Substitutions in a minibinder against a DUF1330 protein

The target is a DUF1330 domain-containing protein from a Flavobacteriales bacterium.

Target sequence: MKAFGIFDVLSIHDEEGMARYREQVVPVVERFGGRYVAVGGPLEPVEGAERPTFPVIIEFPDMDCARAWYGSAEYAELKDLRHRSAHTQAYFLQAII

Starting minibinder: RTKEEIKERTIEFLKKLIRGYKLGILAYIQELKDNPGDKKLRRELKSQIKKNAKDRKSTIKSLKRVKAQ

All structures and binding outcomes here are computed predictions, not laboratory measurements.

Variant 1. In the binder, Ile6 on helix 1 rests against target Pro27, and Thr59 on helix 2 hydrogen-bonds to target Arg22. What does p.Ile6Glu/p.Thr59Glu do?

Result: Predicted binding is improved, and both substitutions are carried forward. Glu6 keeps the proline contact and forms a salt bridge with target Arg31, while Glu59 bridges to target Arg22 and touches Ala19. Charge pairing probably helps, though neither substitution can be credited alone.

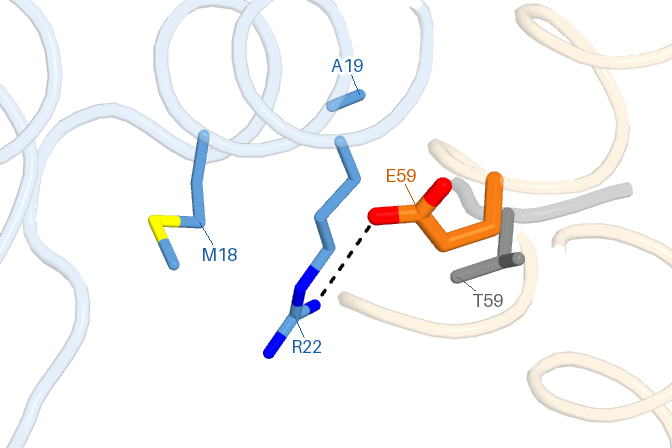
Binder p.Thr59Glu, with the old side chain gray, the new one orange, and target Met18, Ala19 and Arg22 blue. Here and below, any dashes link polar atoms that lie close in one sampled model; only those that persist from model to model count as bonds in the text.

Variant 2. Binder Thr10 lies against target Glu23, and binder Leu17 against target Arg22 and Phe54. How does p.Thr10Val/p.Leu17Phe, on helix 1, compare with the best design so far?

Result: It is a far poorer predicted binder and is dropped. Val10 adds a contact with target Pro27. Phe17 reaches target Val39, which binder Phe13 stops touching. Either the lost hydroxyl or the added bulk could be responsible.

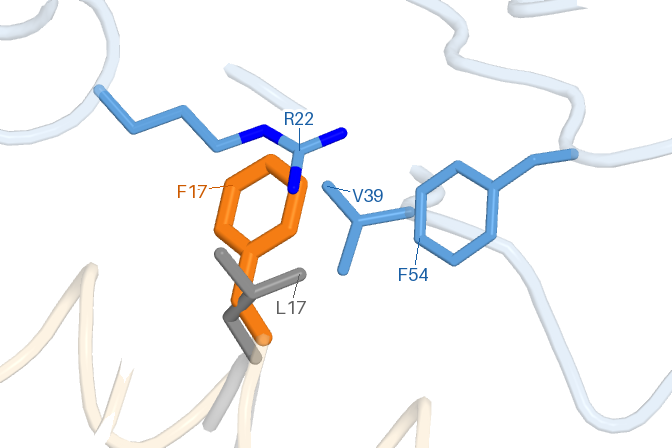
Binder p.Leu17Phe with target Arg22, Val39 and Phe54.

Variant 3. What happens with p.Leu17Phe alone, replacing the leucine that meets target Arg22 and Phe54?

Result: Predicted binding is greatly reduced, so Leu17 stays. The ring again takes target Val39 from binder Phe13, and binder Glu59 loses its packing against target Ala19 and Arg22. Phenylalanine seems too bulky here, gaining a contact at its neighbours' expense.

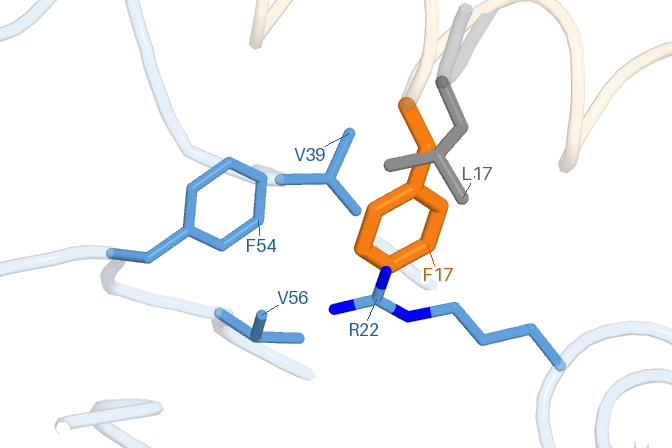
Binder p.Leu17Phe with target Arg22, Val39, Phe54 and Val56.

Variant 4. Binder Gly24 and Gln48 only graze target Pro42 and Thr53, respectively, while binder Ile29 and Asn52 have no lasting target contact. What follows from p.Gly24Asn/p.Ile29Lys/p.Gln48Arg/p.Asn52Ser?

Result: The set is predicted to be beneficial, and all four are kept. Asn24 hydrogen-bonds to the target backbone at Gly40 and Leu43. Arg48 does so at target Pro52 and lies against Arg51 despite their like charges. Lys29 and Ser52 stay out of contact. The bonds to loop backbone may explain the gain, but this variant cannot divide the credit.

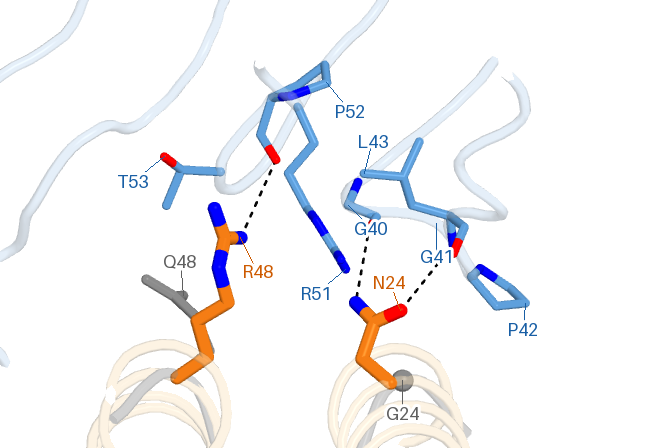
Binder p.Gly24Asn/p.Gln48Arg with target Gly40 to Leu43 and Arg51 to Thr53.

Variant 5. Binder Arg1 forms a salt bridge with target Glu30, as binder Glu59 does with target Arg22. What is the effect of p.Arg1Met/p.Glu59Val?

Result: Predicted binding is essentially unchanged, and neither is adopted. Both bridges go, but Val59 still touches target Arg22, which gains a hydrogen bond from binder Ser58. The bridges appear dispensable, or else are compensated.

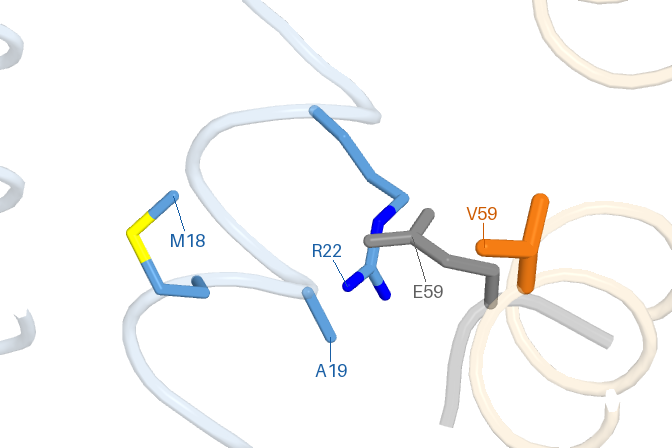
Binder p.Glu59Val with target Met18, Ala19 and Arg22.

Variant 6. Binder Asp55, on helix 2, sits close to target Glu15. How does p.Asp55Ser fare?

Result: This is a better predicted binder and becomes the best design so far. Ser55 hydrogen-bonds to target Glu15, although binder Lys54 loses its salt bridge to that residue. The likely benefit is that a neutral hydroxyl removes the repulsion between two carboxylates while offering a hydrogen bond.

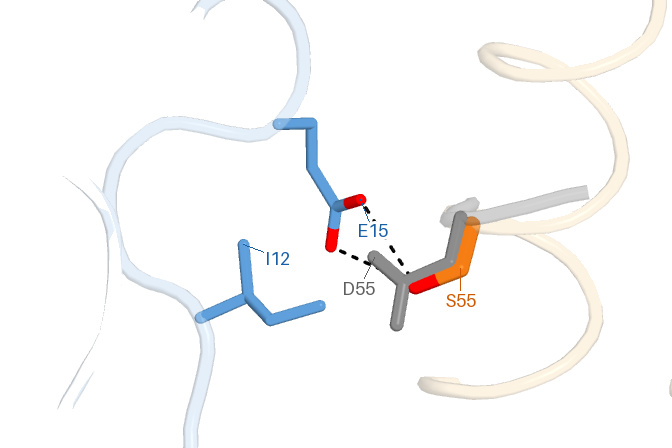
Binder p.Asp55Ser with target Ile12 and Glu15.

Variant 7. At the binder's N-terminus, Arg1 pairs with target Glu30. What does p.Arg1Gln do?

Result: It is predicted to be neutral and is not kept. Gln1 only brushes the glutamate. A salt bridge from a chain end may be worth little, especially as binder Arg9 also pairs with target Glu30.

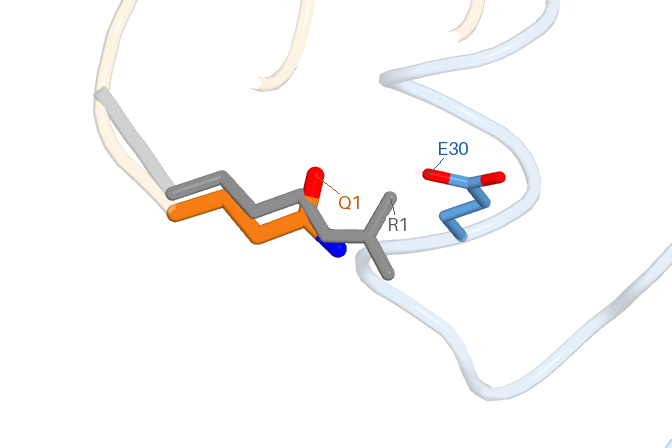
Binder p.Arg1Gln with target Glu30.

Variant 8. Binder Tyr21 hydrogen-bonds to target Arg22 and leans on Phe54. Binder Arg48 and Ser55 bond to target Pro52 and Glu15, respectively, and binder Gln69 grazes target Glu23. What comes of p.Tyr21Glu/p.Arg48Gln/p.Ser55Tyr/p.Gln69Asn?

Result: Predicted binding is reduced, and the set is discarded. Glu21 and Gln48 hardly reach the target, and Asn69 has no stable contact. Tyr55 settles against target Ile12 and Phe54 without bonding to Glu15. The lost hydrogen bonds plausibly outweigh the new packing, though no single cause is isolated.

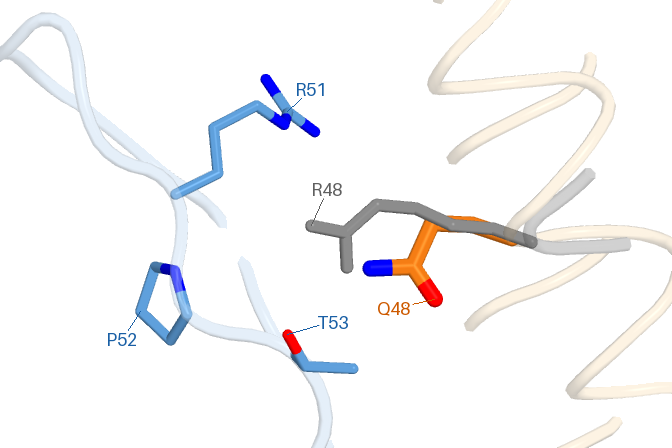
Binder p.Arg48Gln with target Arg51, Pro52 and Thr53.

Variant 9. Binder Phe13 nestles among target Val26, Tyr36 and Val39, and binder Arg65 bridges to target Glu16 and Glu23. Binder Arg48 bonds to target Pro52, while binder Ser58 skims target Glu15 and Ala19. How does p.Phe13Ile/p.Arg48Gln/p.Ser58Asp/p.Arg65Ile compare?

Result: It is predicted to be strongly deleterious and is dropped. The binder cannot be placed reliably, so its new contacts are unknown. Losing the aromatic ring, losing either arginine, or putting an acid near target Glu15 could each contribute.

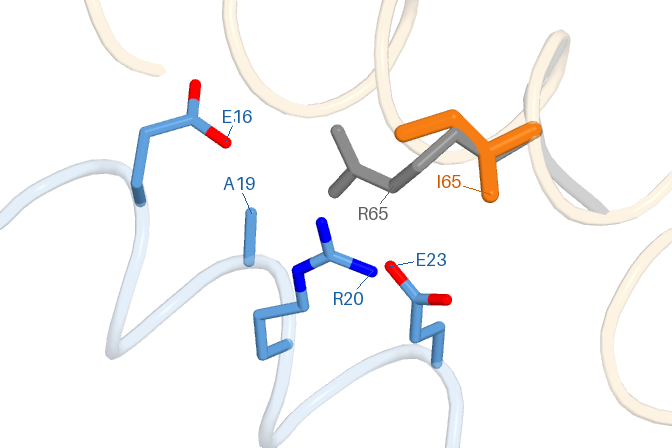
Binder p.Arg65Ile, laid onto the earlier design's pose, with target Glu16, Ala19, Arg20 and Glu23.

Variant 10. From different helices, binder Thr10 and Val66 both press against target Glu23. What happens with p.Thr10Ala/p.Val66Arg?

Result: The pair gives a poorer predicted binder and is set aside. Ala10 scarcely reaches target Glu23, Arg66 bonds to that residue's backbone, and binder Ser62 trades its hydrogen bond to it for packing. A disturbed fit around this glutamate may be the cost, from either substitution or both.

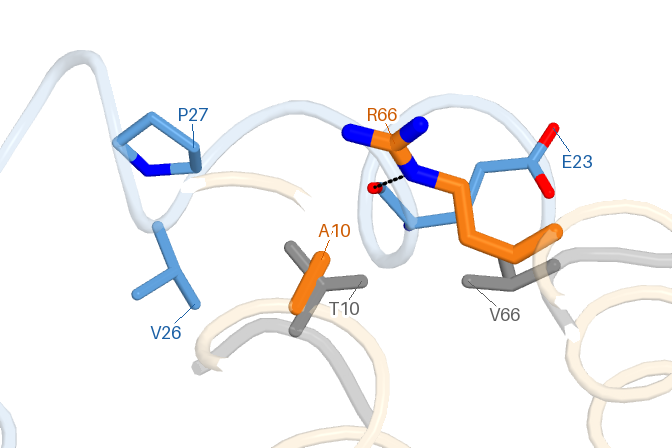
Binder p.Thr10Ala/p.Val66Arg with target Glu23, Val26 and Pro27.

Variant 11. Binder Arg1 pairs with target Glu30, whereas binder Ala27, on helix 1, has no regular target partner. What is the effect of p.Arg1Gln/p.Ala27Ser?

Result: Predicted binding is about the same, and neither is retained. Gln1 gives up the salt bridge and Ser27 finds no partner, suggesting that both positions are peripheral.

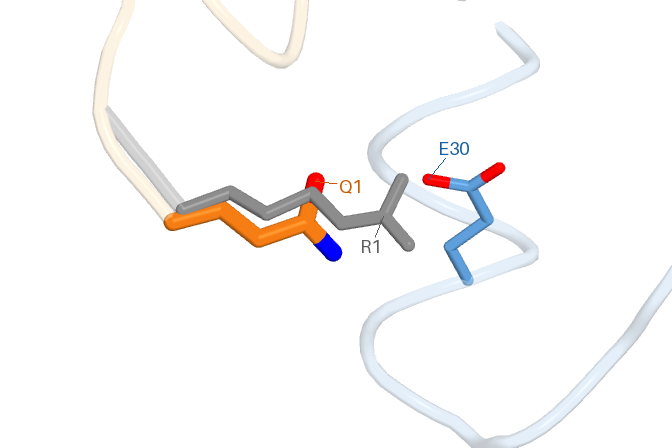
Binder p.Arg1Gln beside target Glu30.

Variant 12. Binder Gly20, within helix 1, makes no consistent target contact. What does p.Gly20Ala do?

Result: The substitution is predicted to be neutral, so Gly20 stays. The added methyl group just grazes target Val39 and Gly41, apparently fitting without burying enough surface to matter.

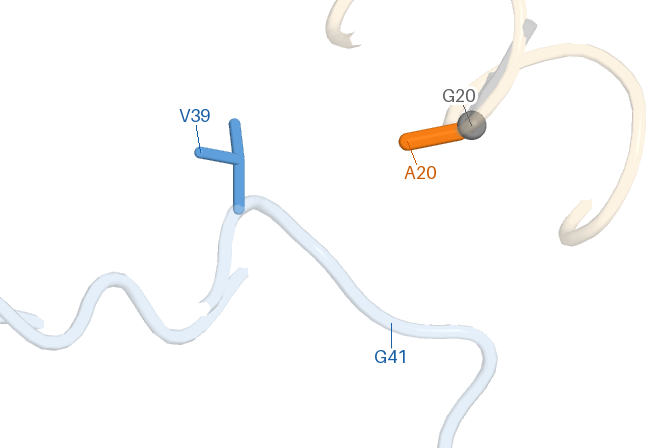
Binder p.Gly20Ala with target Val39 and Gly41.

Variant 13. Neither Gly20 nor Ala27 of the binder steadily touches the target. How does p.Gly20Ala/p.Ala27Ser fare?

Result: Predicted binding is effectively unchanged, and the pair is not kept. Ala20 skims target Val39, Gly40 and Gly41, and Ser27 brushes target Pro42. These contacts are probably too light to count.

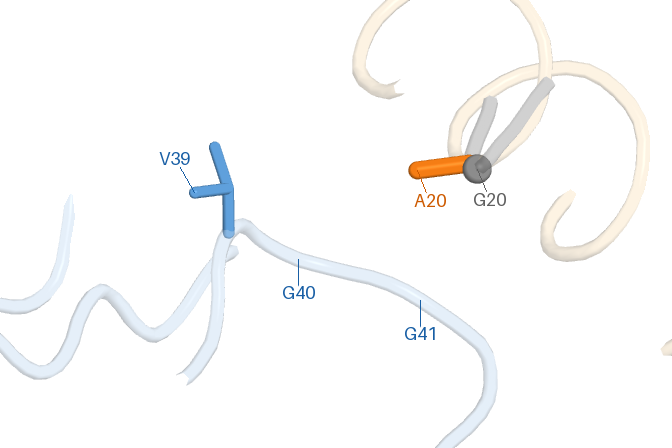
Binder p.Gly20Ala with target Val39, Gly40 and Gly41.

Variant 14. What about p.Arg1Gln/p.Gly20Ala, which replaces the binder arginine paired with target Glu30 and a glycine lacking a partner?

Result: Together they are predicted to be neutral, as each is alone, and neither is adopted. Gln1 lightly touches target Glu30, and Ala20 target Val39 and Gly41. Neither seems to influence the other.

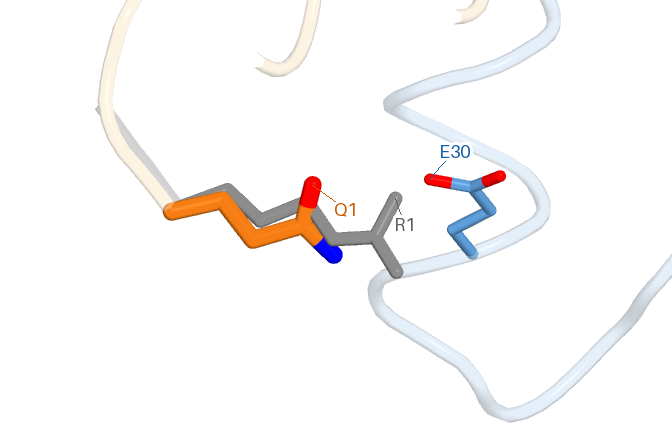
Binder p.Arg1Gln near target Glu30.

Variant 15. Binder Tyr28, on helix 1, makes glancing contact with target Arg51 and Thr53. What follows from p.Tyr28Met?

Result: It is a comparable predicted binder, and Tyr28 stays. Met28 has no lasting target contact, while binder Asn24 gains packing against target Pro42. The tyrosine ring appears to contribute little.

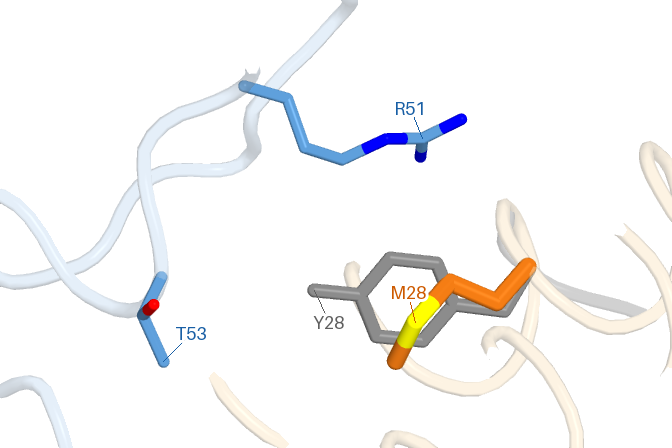
Binder p.Tyr28Met with target Arg51 and Thr53.

Variant 16. Binder Arg48, on helix 2, lies against the like-charged target Arg51 and bonds to the backbone of target Pro52. What does p.Arg48Ile do?

Result: Predicted binding is reduced, so Arg48 remains. The shorter, nonpolar Ile48 loses touch with the target. Arginine's reach and hydrogen bond seem to outweigh any repulsion, which also fits the poorer predictions for variants 8 and 9, both carrying glutamine here.

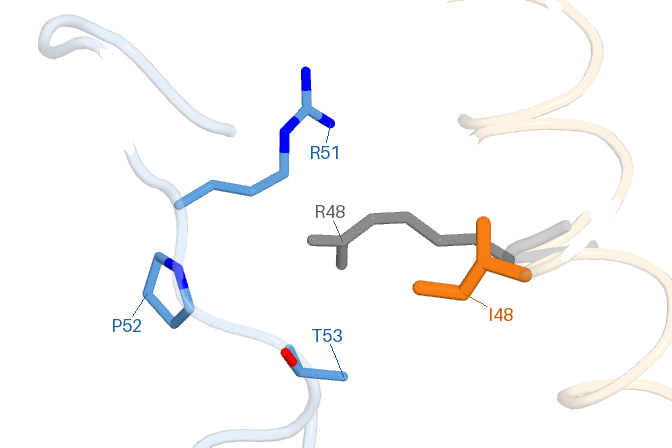
Binder p.Arg48Ile with target Arg51, Pro52 and Thr53.

Variant 17. Binder Arg1 and Glu59 bridge to target Glu30 and Arg22, respectively. Binder Asn24 bonds to the target backbone at Gly40 and Leu43, and binder Ser55 to target Glu15. How does p.Arg1Met/p.Asn24Gly/p.Ser55Gln/p.Glu59Thr compare?

Result: Predicted binding is roughly unchanged, and the set is not adopted. Met1 and Thr59 lose the bridges and Gly24 the backbone bonds. However, Gln55 hydrogen-bonds to target Glu15 and Arg22 and touches Ile12, while binder Lys54 regains its bridge to target Glu15. The gains may offset the losses, or the lost bonds may matter little.

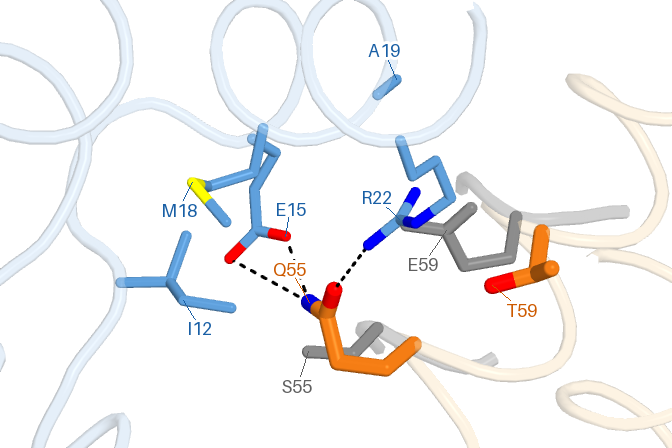
Binder p.Ser55Gln/p.Glu59Thr with target Ile12, Glu15, Met18, Ala19 and Arg22.

The best design overall is variant 6, a far better predicted binder than the starting design, with a confidently modelled interface. It carries p.Ile6Glu/p.Gly24Asn/p.Ile29Lys/p.Gln48Arg/p.Asn52Ser/p.Asp55Ser/p.Thr59Glu.

Final sequence: RTKEEEKERTIEFLKKLIRGYKLNILAYKQELKDNPGDKKLRRELKSRIKKSAKSRKSEIKSLKRVKAQ

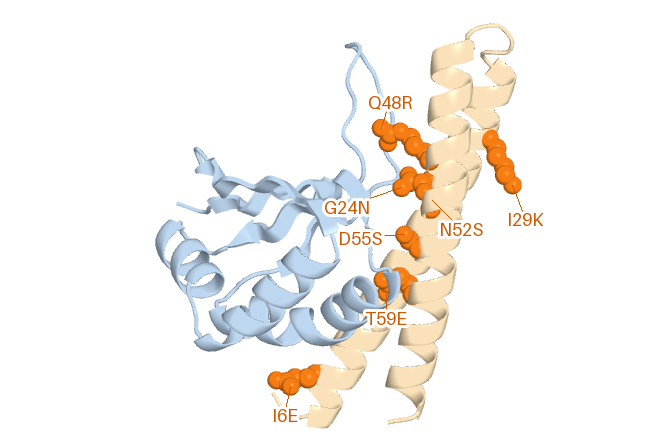
The final complex, with the target pale blue, the binder pale orange, and side chains that differ from the start as orange spheres.

The predictions favor a hydrophobic centre on binder helix 1, with Phe13 against target Val26, Tyr36 and Val39, and Leu17 and Tyr21 against target Arg22 and Phe54. Position 17 strongly prefers leucine to phenylalanine. The rings at 13 and 21 look worth keeping, though they are replaced only alongside other substitutions.

On helix 2, the clearest predicted preferences are arginine at 48, reaching the backbone of target Pro52, and a neutral hydrogen-bonding side chain such as serine at 55, facing target Glu15. Binder Glu6, Asn24 and Glu59 arrive in favorable combinations, but the latter two can be replaced in some settings. Binder positions 1, 20, 27 and 28 tolerate the substitutions tried. The predictions argue against an acid at 55, aromatic bulk at 17, a short nonpolar residue at 48 and, less certainly, disturbing the binder's Thr10, Ser62, Arg65 and Val66 around target Glu23.